User: My target is a peptidase, or one domain of it: MYHPWREARKRSHLWIELVELPDDHRGCIRGNRVIISVDDPQSTRRCTLTHELVHDERRIFPADRVLRAREELRVERIAARRLIALERLVDALVWTRRTEEVAEELWVDVPMLVTLVQSLTDEERAWIDEQLHERGVA
My starting design is a 90-residue minibinder: PPEPSLADLIEALEELREELARQSKQHREHARQIAPLIELMKEFHGRVGERPGATYDELMEEFFDLGLEDTQEMFVFFADQAMREKARRQ

A model of the two together, with the target as the first chain:
């Protein structure tokens, strides 16, 4: 199981705060300081923290707006793969095909789940389909 | 005597948090540490009837085990962060 707070503890240079932020702000990293919205649900905070930890690892902060957007997408994709094991995704899909319920089962928010699913290769999609068929779902 | 329900436990934790917050500012830090647990229990309580096909035991095991582990790791992180800050200021 991936534990983003445990990973954060391994990084003694970081200072992390849970603070009140405007509704459309989940968190950020500036230098060695990470800010996370205290008002977000726990699953969203897990996603936000993981996203910022990936920024800390990569340290790529382009000045160009287009390059920043590309870096954000890459960071989110990396975070998604840490938070969601494909075996756990199959387990959740046995229960439900409702996106919100899958996200809840995996303790991620819906945007993170969508990012993971959109990143799947054809081979991974075939493997998931086979696993669901073997369990009598598909 | 009857066993406390999940709703009873949530109420008790909210009362504890409020009492700690009324005391010294050092007890306010303990109240902040309890708040995520209350949030988790409220989330679980609200979801018991929302998942078709899931049993109560499945929801208890899945949500409490995973969410509780995340909450425990968060407590450990902030305790460690506070200790490092104290050492820096000596």
């Amino acid at each position: 199981m991936y534990h983003p707070w445990r990973e954060a503890r391994k990084r003694s240079h970081l200072w992390i705060e849970l603070v009140e932020l405007p509704d459309d702000h989940r968190g950020c990293i500036r230098g060695n300081r990470v800010i996370i919205s205290v008002d977000d649900p726990q699953s969203t905070r897990r996603c936000t923290l993981t996203h910022e930890l990936v920024h800390d690892e990569r340290r790529i902060f382009p000045a160009d707006r287009v390059l920043r957007a590309r870096e954000e997408l890459r960071v989110e994709r990396i975070a998604a793969r840490r938070l969601i094991a494909l075996e756990r995704l199959v387990d959740a899909l046995v229960w439900t095909r409702r996106t919100e319920e899958v996200a809840e089962e995996l303790w991620v928010d819906v945007p993170m789940l969508v990012t993971l699913v959109q990143s799947l290769t054809d081979e991974e999609r075939a493997w998931i389909d086979e696993q669901l068929h073997e369990r009598g779902v598909a | 005597p009857p066993e406390p329900s999940l709703a009873d436990l949530i109420e008790a934790l909210e009362e504890l948090r409020e009492e700690l917050a009324r005391q010294s500012k050092q007890h306010r830090e303990h109240a902040r540490q309890i708040a995520p647990l209350i949030e988790l229990m409220k989330e679980f309580h609200g979801r018991v009837g929302e998942r078709p096909g899931a049993t109560y035991d499945e929801l208890m095991e899945e949500f409490f085990d995973l969410g509780l582990e995340d909450t425990q790791e968060m407590f450990v992180f902030f305790a460690d962060q506070a200790m490092r800050e104290k050492a820096r200021r000596q």
How does it sit?

Advisor: Mainly on its fourth helix. Binder Met74, Phe77 and Phe78 gather around target Trp5, while binder Asp70 and Glu73 pair with target Arg46 and Arg6, respectively. All structures and binding effects here are computed, not measured.

User: After S24G+Q26A+M60V, does binding go down?

Advisor: No, predicted binding rises greatly, making this the running best. The pose shifts: Val60 meets target Arg9, which gains salt bridges to binder Asp57 and Glu61. Ala26 grazes target Val38 and Asp39, while Gly24 makes no lasting contact. Smaller side chains may let the second and third helices settle closer.

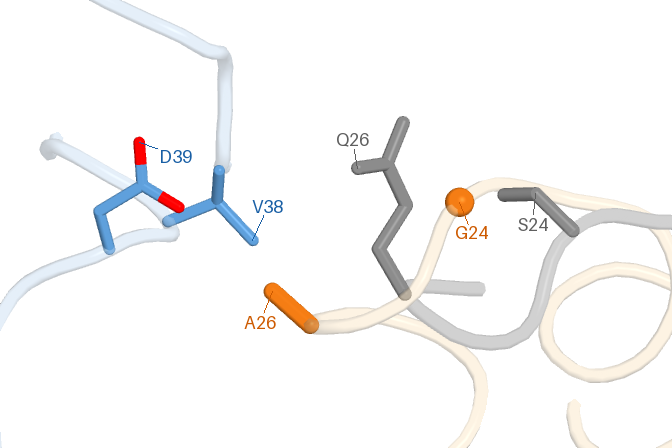
Q26A and S24G with target Val38 and Asp39, old binder overlaid on the new pose (old side chains gray, new orange, target blue). These views use one predicted model apiece and draw its polar contacts as dashes; the text goes by what most predictions agree on, which may be fewer bonds.

User: Can E61R+D80N out-bind the running best?

Advisor: No, it is predicted to fall far short, with no reliable placement. Both original acids paired with target Arg9, so reversing one charge and removing the other probably undermines that anchor.

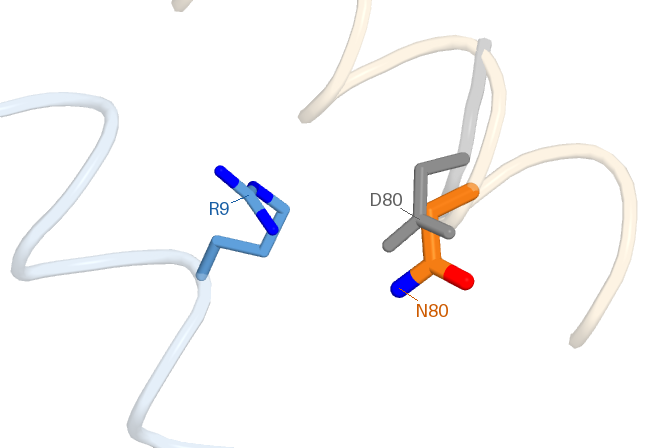
D80N beside target Arg9.

User: Does S5T+T71D compromise recognition of the target?

Advisor: No, modelled recognition improves, and both substitutions carry forward. Thr71 hydrogen-bonded to target Gln42; Asp71 still engages it and adds a salt bridge to target Arg45. That plausibly helps, since binder position 5 stays out of contact.

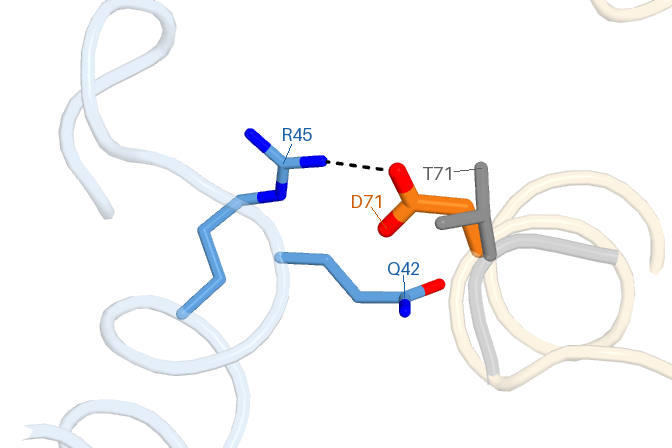
T71D with target Gln42 and Arg45.

User: Would ordering F64E+M74Q+F78Y give me a better binder?

Advisor: No, a worse one is predicted. Glu64 pairs with target Arg6 and Arg9, but binder Asp57 and Glu61 lose their bridges. Gln74 gives up target Leu18, and Tyr78 loses target Ile16 and Glu17. Added polarity seems ill suited to this largely hydrophobic patch.

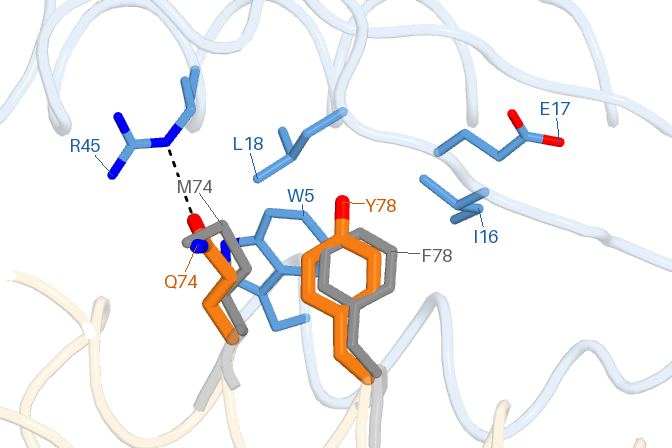
F78Y and M74Q with target Trp5, Ile16, Leu18 and Arg45.

User: If the running best acquires L20W+D71T+E73M, which way does binding move?

Advisor: Upward, by prediction, giving a new running best. Trp20 reaches target Leu18, which the smaller leucine did not. Thr71 exchanges the salt bridge to target Arg45 for a hydrogen bond, and Met73 lies against target His3 and Arg6 without glutamate's polar bonds. Extra packing may outweigh the lost charge pairs.

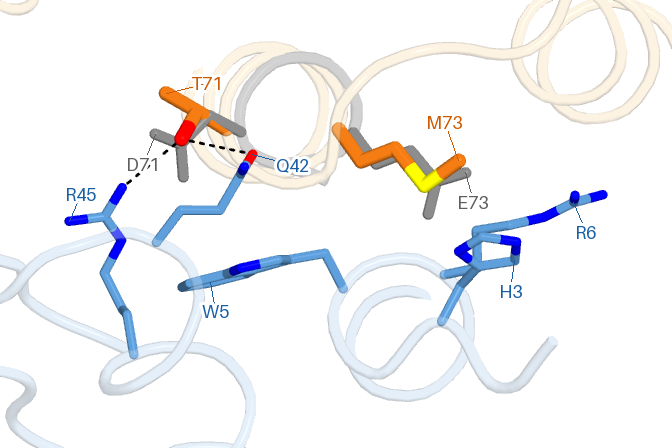
E73M and D71T with target His3, Arg6, Gln42 and Arg45.

User: Does H27Y+D57A+D65S improve or worsen binding?

Advisor: It worsens predicted binding. Tyr27 keeps histidine's bond to the target's Leu18 backbone and adds packing, but Ala57 and Ser65 forfeit salt bridges to target Arg9 and Arg6, probably the greater cost.

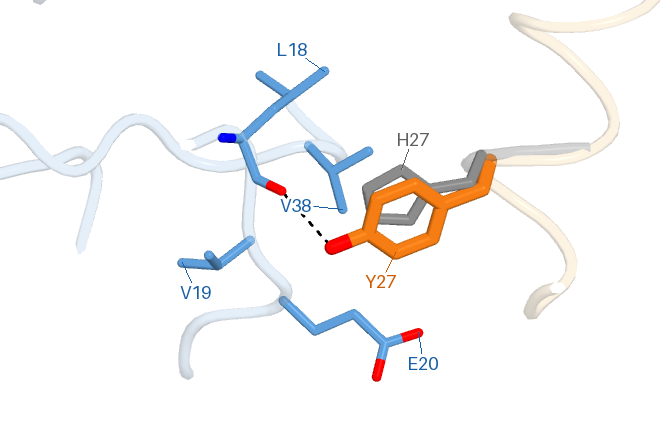
H27Y with target Leu18, Glu20 and Val38.

User: After M74F+F77L+E85V, does binding drop?

Advisor: Yes, computed binding drops sharply. Leu77 and Val85 keep their predecessors' partners, but Phe74 loses target Arg45, and binder Asp70 and Thr71 lose backbone hydrogen bonds with target Gln42. A rigid ring replacing flexible methionine might unseat the start of this helix.

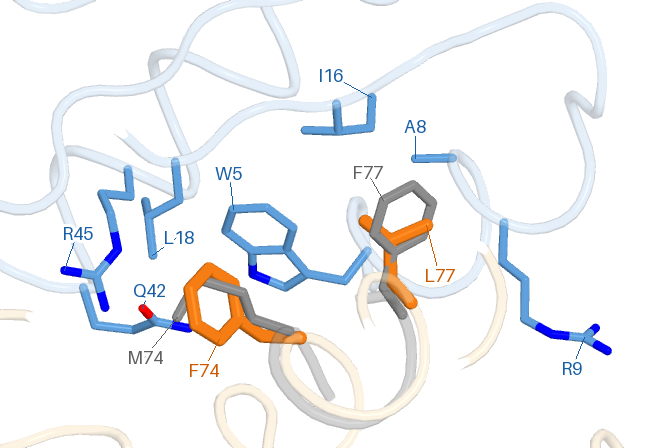
F77L and M74F with target Trp5, Ile16, Leu18 and Arg45.

User: Can A26H+D70L+M73Q beat the running best?

Advisor: No, it falls far short in the prediction, without a convincing pose. Asp70 hydrogen-bonded to target Trp5 and paired with target Arg46, which leucine's side chain cannot do. Disturbing Ala26 against target Val38, or Met73 against target His3, could contribute.

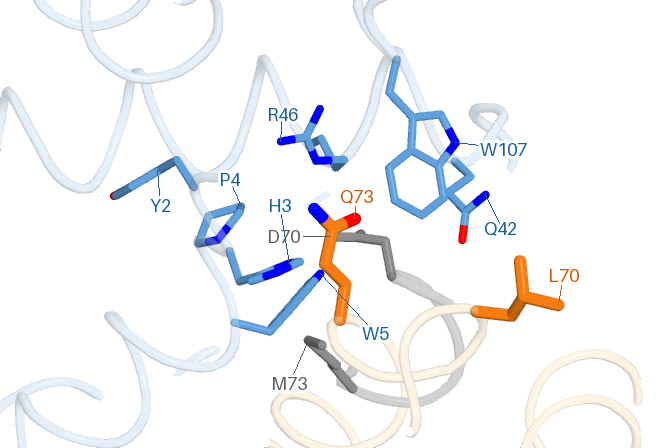
D70L and M73Q overlaid on the earlier pose, with target His3, Trp5 and Arg46.

User: Does D70L+T71S+Q81D compromise recognition?

Advisor: Yes, predicted recognition suffers severely, and the placement is uncertain. Asp70's charge is removed, while Thr71, bonded to target Gln42 and Arg45, loses its methyl. Aspartate may also be too short to replace Gln81 at the target's Ile16 backbone.

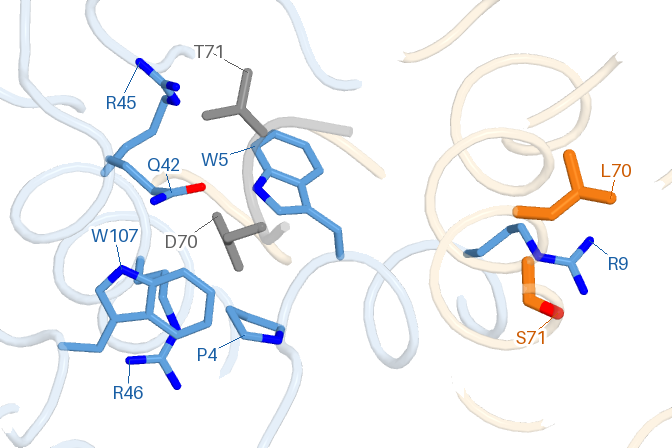
D70L and T71S overlaid on the earlier pose, with target Gln42, Arg45 and Arg46.

User: Would Q23G+D57E give me a better binder?

Advisor: No, an equivalent one is expected, so the running best stays. Binder position 23 remains outside the interface, and Glu57 preserves aspartate's bridge to target Arg9, suggesting charge matters more than length there.

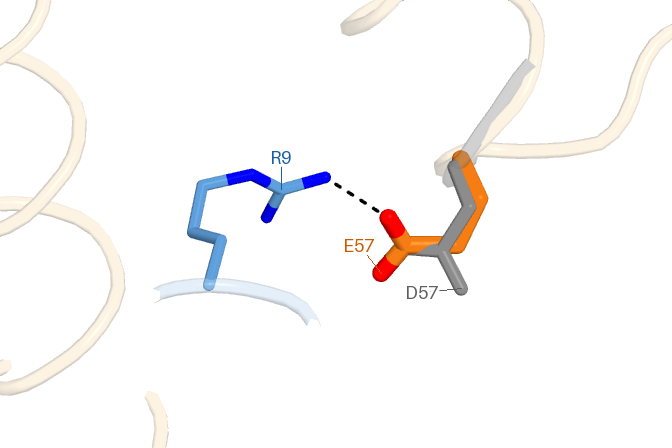
D57E beside target Arg9.

User: Suppose it acquires F64W+Q81T. Where does binding go?

Advisor: Downward, in the model. Trp64 covers target Arg6 and Arg9 as phenylalanine did, but binder Glu61 loses its bridge to the latter. Thr81 still touches target Trp15 but misses the target's Ile16 backbone, probably lacking glutamine's reach.

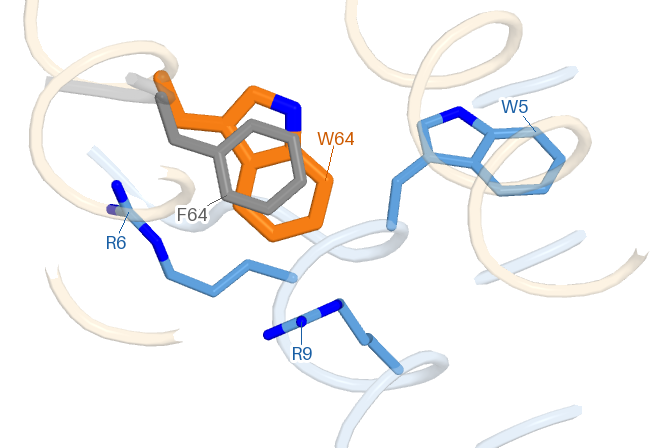
F64W with target Trp5, Arg6 and Arg9.

User: Can you tell me whether G24A+A26L+D65N improves or worsens binding?

Advisor: It greatly worsens modelled binding. Ala24 loses a faint contact with target Glu20, Leu26 only brushes target Val38, and binder Trp20 and His27 release target Leu18. Added bulk may push this region away. Asn65 also reduces a salt bridge with target Arg6 to a hydrogen bond.

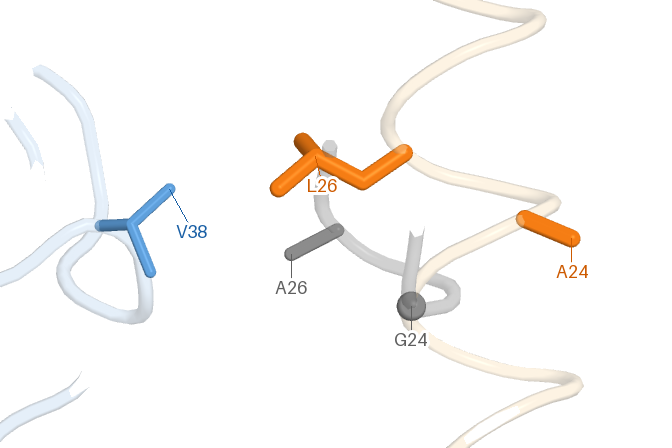
A26L and G24A with target Val38, old binder overlaid on the new pose.

User: With D70V+M74I+F77W, does binding go down?

Advisor: Yes, predicted binding falls steeply, and no dependable pose emerges. All three original residues touched target Trp5. Valine cannot pair with target Arg46, while branched isoleucine and bulky tryptophan may fit this central patch poorly.

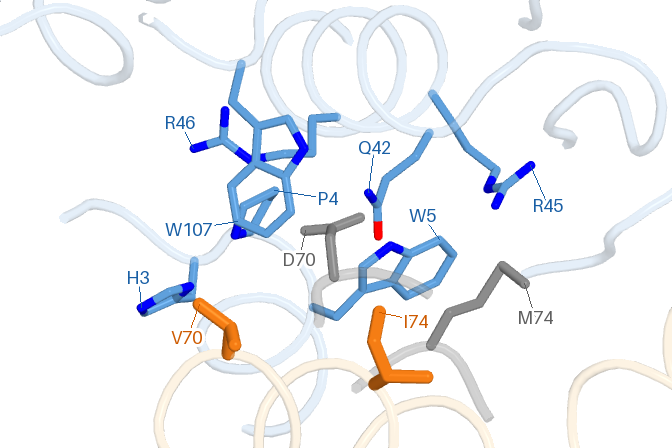
D70V and M74I overlaid on the earlier pose, with target Trp5, Arg45 and Arg46.

User: Can E69L+F77L+Q81Y out-bind the running best?

Advisor: No, it is computed to be far weaker, with its position unresolved. Glu69 was peripheral, so likelier causes are losing Phe77's ring against target Trp5 and Ile16, and replacing Gln81's backbone-binding amide.

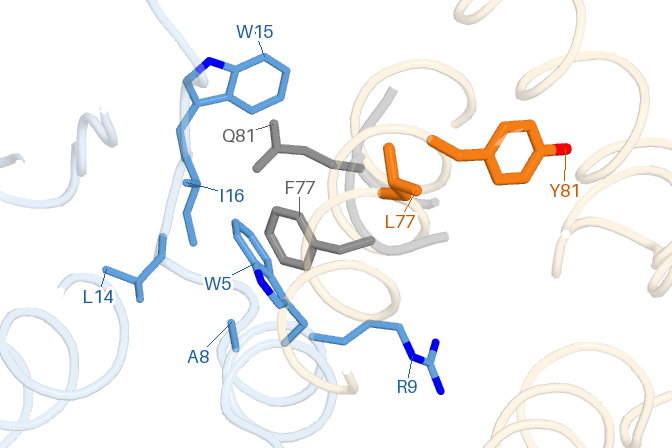
F77L and Q81Y overlaid on the earlier pose, with target Trp5, Trp15 and Ile16.

User: Does K25R+E61D+F64N compromise recognition?

Advisor: No, predicted recognition is about unchanged, and the running best stands. Arg25 loses a marginal contact with target Glu20. Asp61 retains bridges to target Arg6 and Arg9 and adds a backbone hydrogen bond, perhaps offsetting Asn64's lost packing against target Arg9.

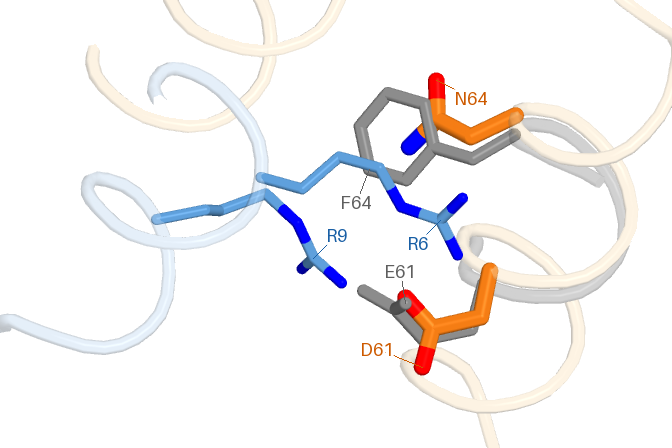
E61D and F64N with target Arg6 and Arg9.

User: Would ordering G24S+T71N get me a better binder?

Advisor: No, a comparable one is predicted, so neither substitution is kept. Ser24 touches target Glu20 more fully than glycine, and Asn71 engages target Gln42 and Arg45 much as threonine does. Both sites seem to tolerate small polar residues.

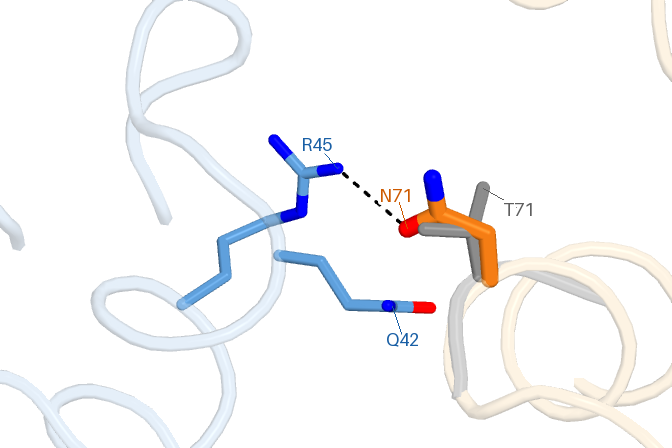
T71N with target Gln42 and Arg45.

User: Which design is best overall, and what does this target want?

Advisor: The best carries S5T+L20W+S24G+Q26A+M60V+E73M, with position 71 back at threonine, and is predicted to bind far better than the start: PPEPTLADLIEALEELREEWARQGKAHREHARQIAPLIELMKEFHGRVGERPGATYDELVEEFFDLGLEDTQMMFVFFADQAMREKARRQ

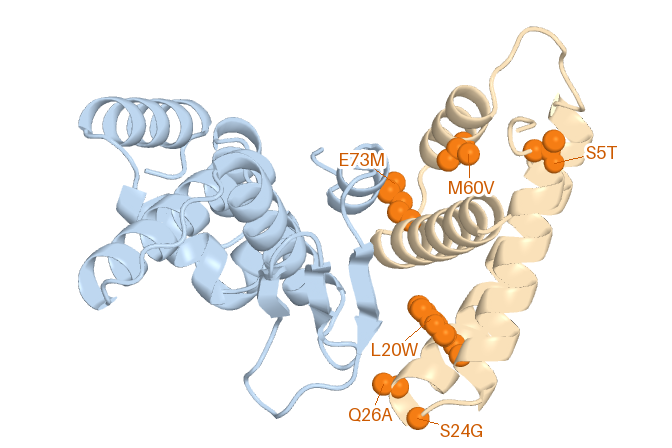
The final complex, target pale blue and binder pale orange, with side chains differing from the start as orange spheres.

Substitutions came in groups, so individual preferences are inferred. The predictions favor a hydrophobic center of binder Met74, Phe77 and Phe78 over target Trp5, Ile16 and Leu18, flanked by binder Trp20 and Met73. They also favor polar anchors: Asp70 for target Arg46, a small polar residue at 71 for target Gln42 and Arg45, and Gln81 and His27 for the target's strand backbone.

Along the binder's third helix, they favor acids at 57, 61 and 65 facing target Arg6 and Arg9, supported by binder Val60 and, from the fourth helix, Asp80. Either acid appears acceptable at 57 and 61, and positions 24 and 26 seem best kept small. Designs fare worse in the predictions when they remove those acids, crowd target Val38, replace binder Gln81, or make the hydrophobic center more polar or differently shaped.